# Design review: a minibinder for the Roq1 TIR domain

The starting design is a 70-residue minibinder that lays the edge of its β-sheet against the TIR domain of Roq1, a disease resistance protein from Nicotiana benthamiana. All structures and binding effects described here are predicted, not measured.

Target sequence: RSYDVFLSFRGEDTRKTFVGHLFNALIEKGIHTFMDDKELKRGKSISSELMKAIGESRFAVVVFSKNYASSTWCLEELVKILEIHEKFELIVVPVFYDVDPSTVRKQNGEYAVCFTKFEANLVDDRDKVLRWREALTKVANISGHDLRNTYNGDESKCIQQILKDIFDKF

Starting design: MRLVSMEATARKRDGRIIVVVQATLIDDDDEPDDDGYYYYTMGQFFKDDGRTFEQHKEEARQEFIRKFVN

The two are predicted to dock like this:
């Protein structure tokens, strides 16, 4: 068994900053942590090994950022995280790094631009876009951590409270 | 999945050995090309029990393989 936290994030926005610091803080506190380090492949599916590893994890921490929803890989990953959360014991911890929870919940603001592009391109399947919207809405309704509005942009305080939330739920 | 490459780094912090494994993988069915790789990072910690960094790195590499390659 592994006590795993899975980190879902847009690497372009947060990998070398907030997520890198969160990753290090988790492992230094004795929490085995893993992440899909690059969202590189158009057309690839999330591997069954990764899905199994996420399903065997205690937590998925989802870091929403300005460009999270512009990545179809991130959105597909989010759909799978939500499916596992609804069917099994995975605890999902949303973090709103540089977007408000309402932007994620309603897909307005920065996220409206992403979805305008998806719908204009007709990536293939209107049902896929609807599932992405539903996953964003449902995950944004889970109690989480709002960097800008709760912690006034203090990333260190936000990370400490994420760690506390995780430890309290072990 | 097939392992393409794997690197492990180790450091000591607060009486623990922390090992980060970074690996590149492909699906069993795929040919290597520019867009066929998966990149996973896994961080683990170990008690400092007198083993070397290389011994802890090898243990972490084997745990990664057990979880993602088998």
């Amino acid at each position: 068994r592994s006590y795993d936290v899975f980190l879902s994030f847009r690497g372009e926005d947060t990998r070398k900053t907030f997520v890198g610091h969160l990753f290090n803080a988790l492992i230094e506190k004795g929490i085995h942590t893993f992440m899909d380090d690059k969202e590189l492949k158009r057309g690839k599916s999330i591997s069954s090994e990764l899905m199994k590893a996420i399903g065997e994890s205690r937590f998925a921490v989802v870091v929403f950022s300005k460009n999270y929803a512009s990545s179809t890989w991130c959105l597909e990953e989010l759909v799978k995280i939500l499916e596992i959360h609804e069917k099994f014991e995975l605890i999902v911890v949303p973090v709103f790094y540089d977007v408000d929870p309402s932007t994620v919940r309603k897909q307005n603001g920065e996220y409206a631009v992403c979805f305008t592009k998806f719908e204009a391109n007709l990536v293939d399947d209107r049902d896929k876009v609807l599932r992405w919207r539903e996953a964003l809405t449902k995950v944004a309704n889970i109690s989480g951590h709002d960097l800008r509005n709760t912690y006034n942009g203090d990333e260190s305080k936000c990370i400490q409270q994420i760690l506390k939330d995780i430890f309290d739920k072990f | 999945m097939r392992l393409v490459s794997m690197e492990a780094t180790a450091r000591k912090r607060d009486g623990r050995i922390i090992v980060v494994v970074q690996a590149t993988l492909i699906d069993d069915d795929d040919e290597p090309d520019d867009d066929g790789y998966y990149y996973y990072t896994m961080g683990q910690f170990f008690k400092d029990d007198g083993r070397t960094f290389e011994q802890h790195k090898e243990e972490a590499r084997q745990e990664f393989i057990r979880k993602f390659v088998n």

On binder strand 3, Y39, T41 and G43 form backbone hydrogen bonds with target D37, M35 and T33. Strands 1 and 2 cover a target helix, where binder V20 meets F23, I18 lies against I27 and E28, and R11 and R13 form salt bridges with E28. Binder F68 rests on target F34 and A53, while binder loop residues D27 and D30 pair with target K44.

## R16W/G36W

Once R16W/G36W is made, the predicted interaction with the target is undermined. Binder R16 hydrogen-bonds to the backbone of target E28, whereas W16 finds no lasting partner. In the loop, W36 settles against target K44, which glycine only grazes, but binder M42 loses its packing with target F34. Either tryptophan could be responsible, and the starting design stays.

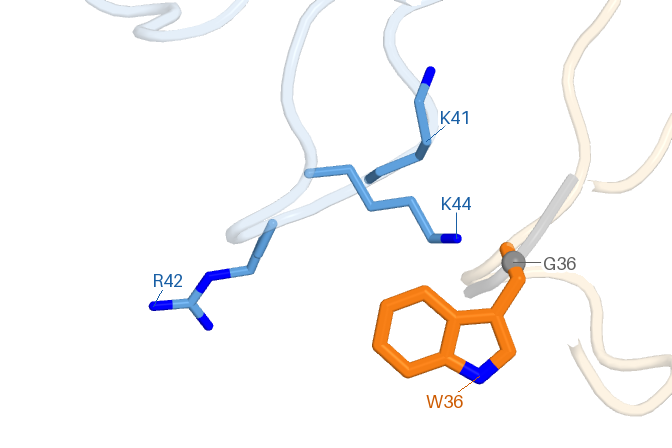
G36W near target K41, R42 and K44, with the old residue in gray, the new one in orange and target residues in blue. Only one of the repeated predictions is pictured each time, with dashes for its possible hydrogen bonds; the text counts only contacts that most of the models share.

## R11Y/M42E

Grafting R11Y/M42E onto the starting design improves its modelled grip. On strand 1, Y11 replaces the salt bridge to target E28 with a hydrogen bond and packing. On strand 3, E42 keeps methionine's contact with target F34 and also packs against and hydrogen-bonds to target Y3. Glutamate plausibly suits this spot because its methylenes can meet the rings while its carboxylate accepts a hydrogen bond. Neither mutation is tested alone, and both are carried forward.

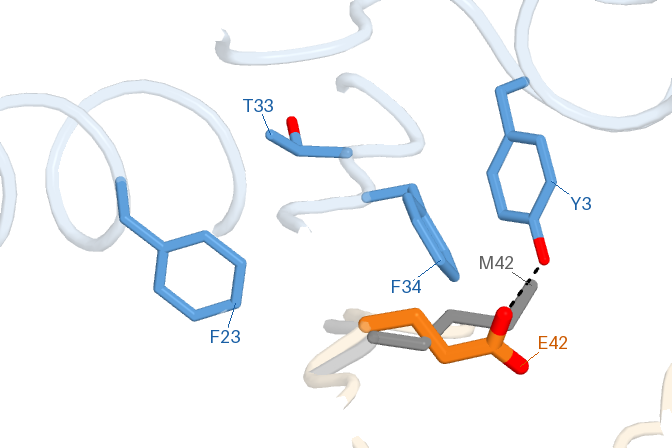
M42E among target Y3, F23, T33 and F34.

## T41Y/F45P

When T41Y/F45P is applied, contact with the target is expected to weaken sharply, and the mutant cannot be placed reliably. Beforehand, binder T41 touches target F23, pairs backbones with M35 and hydrogen-bonds to D37, while binder F45 covers target G30, I31 and H32. Proline lacks an amide hydrogen and may distort the pairing strand, although this mutant cannot separate that from the tyrosine's bulk. Both are dropped.

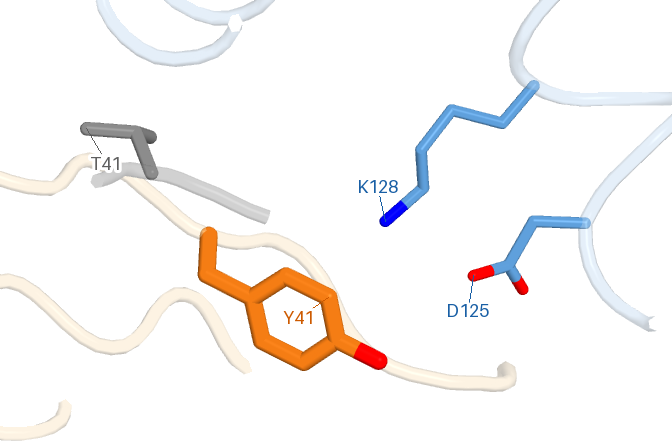
T41Y near target D125 and K128, with the previous binder laid onto the new pose.

## Y40R

With Y40R in place, the binder is predicted to underperform the best design so far. Arginine keeps the tyrosine's packing against target F34 and D36 and adds a salt bridge to D36. Across the sheet, however, binder Y11 and I18 lose contact with target E28. The new charge pair may come at the cost of how the sheet is seated, and Y40 stays.

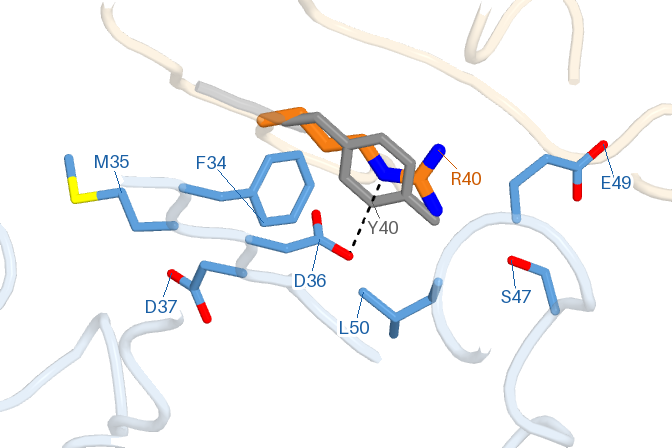
Y40R beside target F34, D36 and S47.

## Y40H

Once Y40H is made, the computed interaction is weaker than in the best design so far. Histidine also rests on target F34 and D36, and it hydrogen-bonds to D36. Binder Y11 again lets go of target E28, while the salt bridge from binder D27 to target K44 gives way to one from D35. A polar bond to D36 seems a poor exchange for tyrosine's larger ring, so the mutation is not kept.

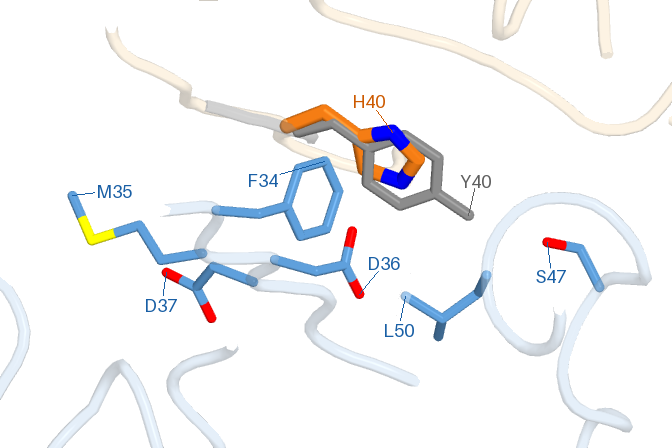
Y40H beside target F34, D36 and S47.

## G36N

Grafting G36N onto the best design so far slightly improves its predicted grip. Glycine in this binder loop brushes target R42 and K44, and asparagine brushes only K44. Binder Y11 also loses its packing against target E28. The contacts do not explain the small gain, but G36N joins R11Y/M42E.

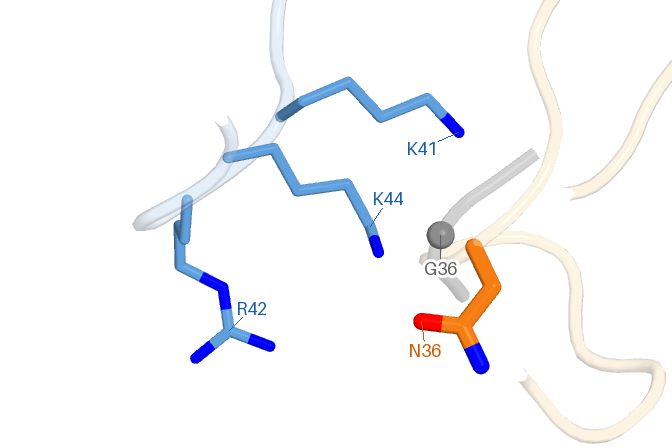
G36N near target K41, R42 and K44.

## M1A/N36D

When M1A/N36D is applied, binding is expected to weaken slightly. Binder M1 only skims target S47 and E49, whereas A1 makes a backbone hydrogen bond to E49. Binder D36 stays peripheral, grazing target K41 instead of K44. The cost may lie elsewhere, as binder R16 releases target E28 and G30, and binder D30 loses its salt bridge to target K44. Neither mutation is kept.

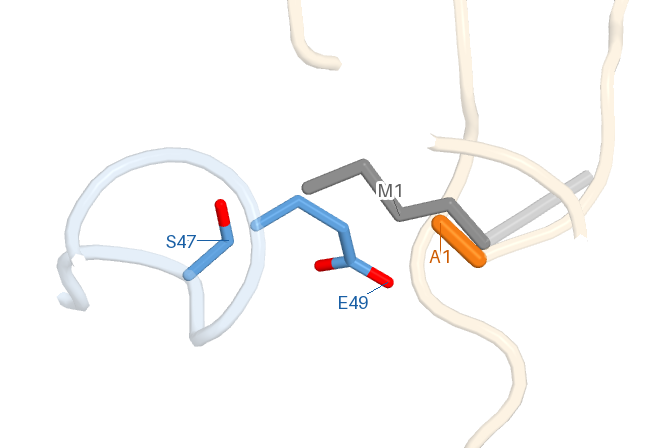
M1A near target S47 and E49.

## R16N/T41Y

With R16N/T41Y in place, the binder roughly matches the best design so far in predicted binding. N16 gives up arginine's contacts with target E28 and G30. Y41 loses threonine's contacts with target D37, but keeps F23 and the backbone pairing with M35, and reaches target R15. Tyrosine can evidently fit here, which points to proline as the likelier problem in T41Y/F45P. The pair is not adopted.

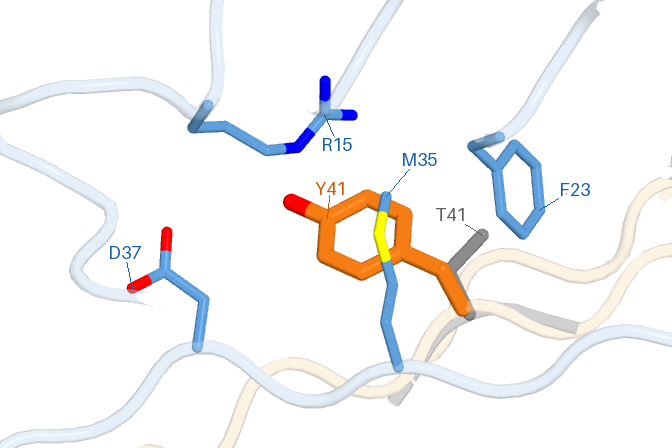
T41Y among target R15, F23, M35 and D37.

## R13V

Once R13V is made, the modelled interaction suffers. Valine on strand 1 still touches target E28 but cannot form arginine's salt bridge, and binder Y40 and T41 lose their hydrogen bonds to target S47 and D37. With position 11 already a tyrosine, the mutation removes the remaining charge partner for E28, a likely reason for the decline. R13 stays.

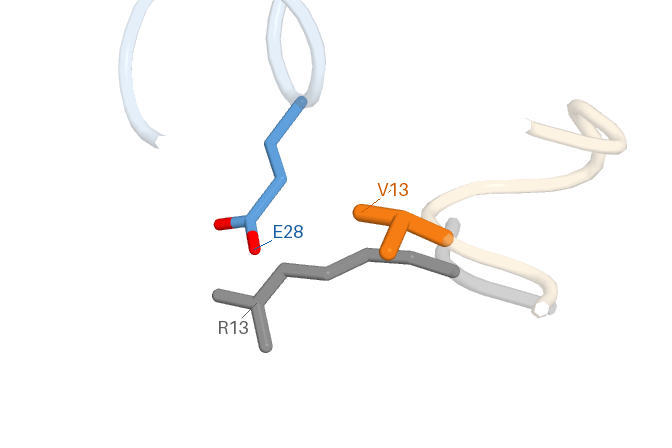
R13V beside target E28.

## I18H

Grafting I18H onto the best design so far greatly loosens its predicted grip. Isoleucine on strand 2 sits against target I27 and E28, but the mutant docks differently, with H18 against target F170. A polar ring probably cannot replace the branched hydrocarbon on this helix surface. I18 is retained.

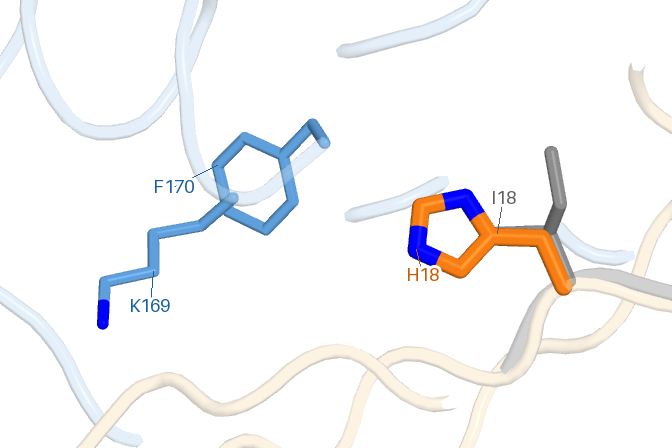
I18H near target K169 and F170, with the previous binder laid onto the new pose.

## R13Y/I18Y

When R13Y/I18Y is applied, predicted binding falls steeply, and no dependable docking arrangement emerges. The mutant removes both the charge that binder R13 offers target E28 and the compact side chain that position 18 sets against target I27 and E28. Two bulky rings may crowd the helix, though their shares of the loss are unknown. Both are discarded.

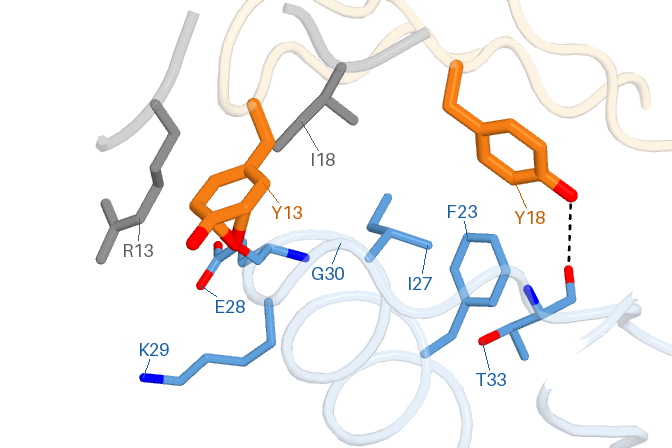
R13Y/I18Y with target F23, I27, E28 and their neighbours.

## Y38I/K67R

With Y38I/K67R in place, the binder is computed to be about level with the best design so far. On strand 3, I38 keeps tyrosine's contact with target W73 and adds target K38. On the binder helix, R67 trades lysine's hydrogen bond to target Y3 for packing on that ring, a hydrogen bond to the backbone of target R1 and a salt bridge with target E56. Binder Y39, Y40 and T41 each lose a contact, perhaps cancelling these gains. Neither mutation goes forward.

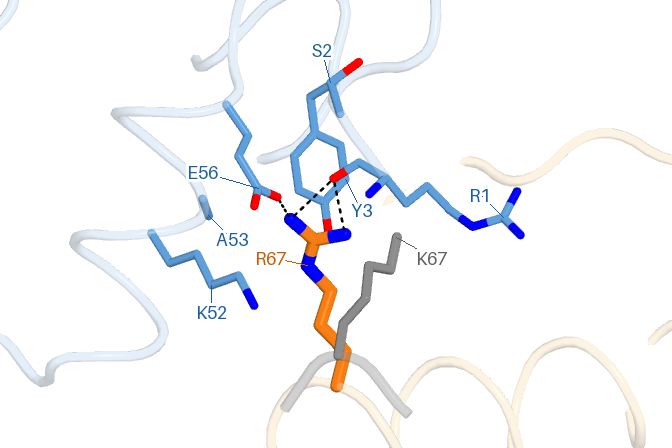
K67R near target R1, Y3 and E56.

## F68L

Once F68L is made, the predicted interaction is probably weakened. Phenylalanine on the binder helix spans target F34 and E49, whereas leucine reaches only E49. Binder R16, I18 and F45 also shed some packing. Losing the aromatic contact with F34 would account for a decline, and F68 stays.

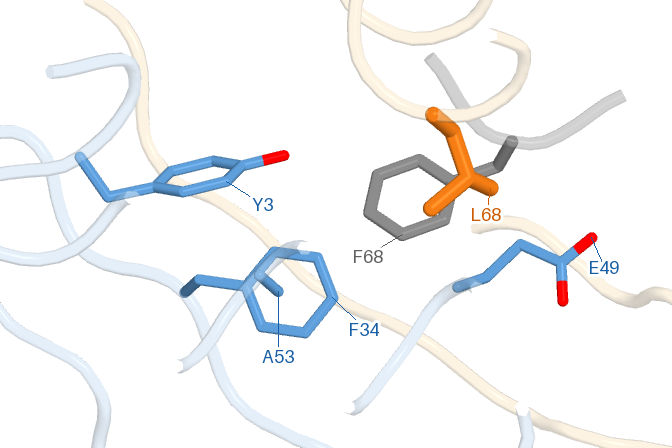
F68L among target Y3, F34, E49 and A53.

## F45S/Q55E

Grafting F45S/Q55E onto the best design so far greatly improves its modelled grip. Binder F45 lies across target G30, I31 and H32, while S45 instead hydrogen-bonds to the backbone of target I27 and G30. Helix ends often expose carbonyls, which a small hydroxyl side chain can approach closely. Binder Q44 gains packing against target H32, and binder R16 loses its hold on target E28 and G30. Position 55, on the binder helix, makes no stable target contact before or after, so serine is the likelier contributor, though it is not tested alone. Both are carried forward.

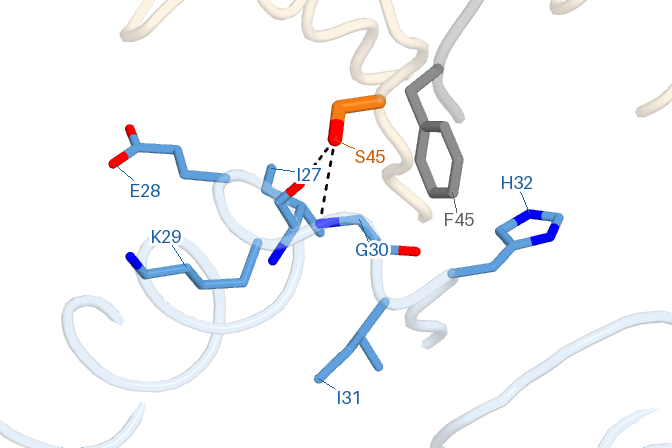
F45S beside target I27, G30, I31 and H32.

## R16L/Y40N

When R16L/Y40N is applied, contact with the target is expected to weaken. Binder position 16 only grazes the target as either arginine or leucine. N40 still touches target F34 and hydrogen-bonds to D36, but gives up tyrosine's packing against D36 and its hydrogen bond to target S47. This resembles the other replacements of Y40, although leucine may contribute. Neither mutation is kept.

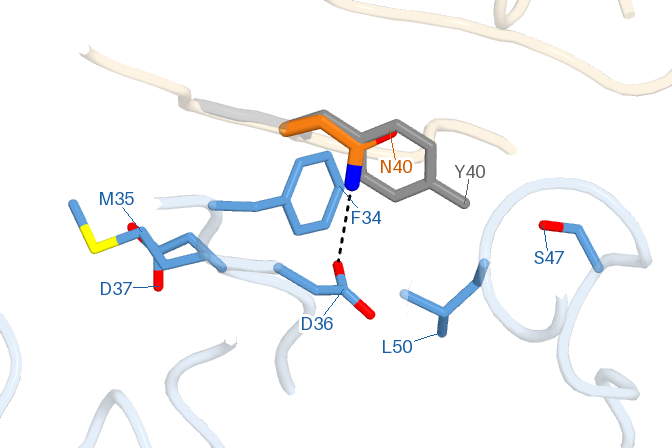
Y40N beside target F34, D36 and S47.

## R11Y/G36N/M42E/F45S/Q55E

The best design overall carries these five mutations. Its predicted binding is far better than that of the starting design, and its interface is modelled with confidence.

Final design: MRLVSMEATAYKRDGRIIVVVQATLIDDDDEPDDDNYYYYTEGQSFKDDGRTFEEHKEEARQEFIRKFVN

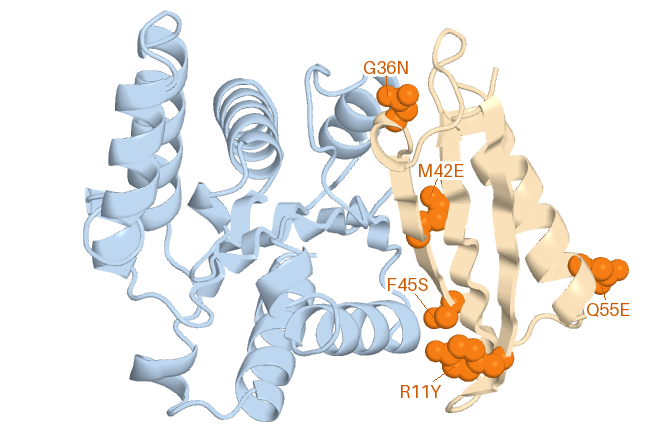
The final complex, with the target in pale blue, the binder in pale orange and side chains that differ from the start as orange spheres.

## What this target wants from a binder

The predictions favor an edge strand whose positions 39, 41 and 43 pair with the backbone of target D37, M35 and T33. Along it, they favor tyrosine at 40 over target F34 and D36, glutamate at 42 beside target Y3, and serine at 45 against the backbone of target I27 and G30, although the last two are supported only by paired mutations. Position 41 appears to accept threonine or tyrosine.

Around that strand, the preferred binder has a compact hydrophobic side chain at 18 against target I27, a positive charge at 13 for target E28, and probably an aromatic ring at 68 for target F34. The contacts of binder R16 appear dispensable. The predictions argue against polar rings at 18, against trading Y40 for a polar bond to target D36, and, by inference, against proline in the pairing strand.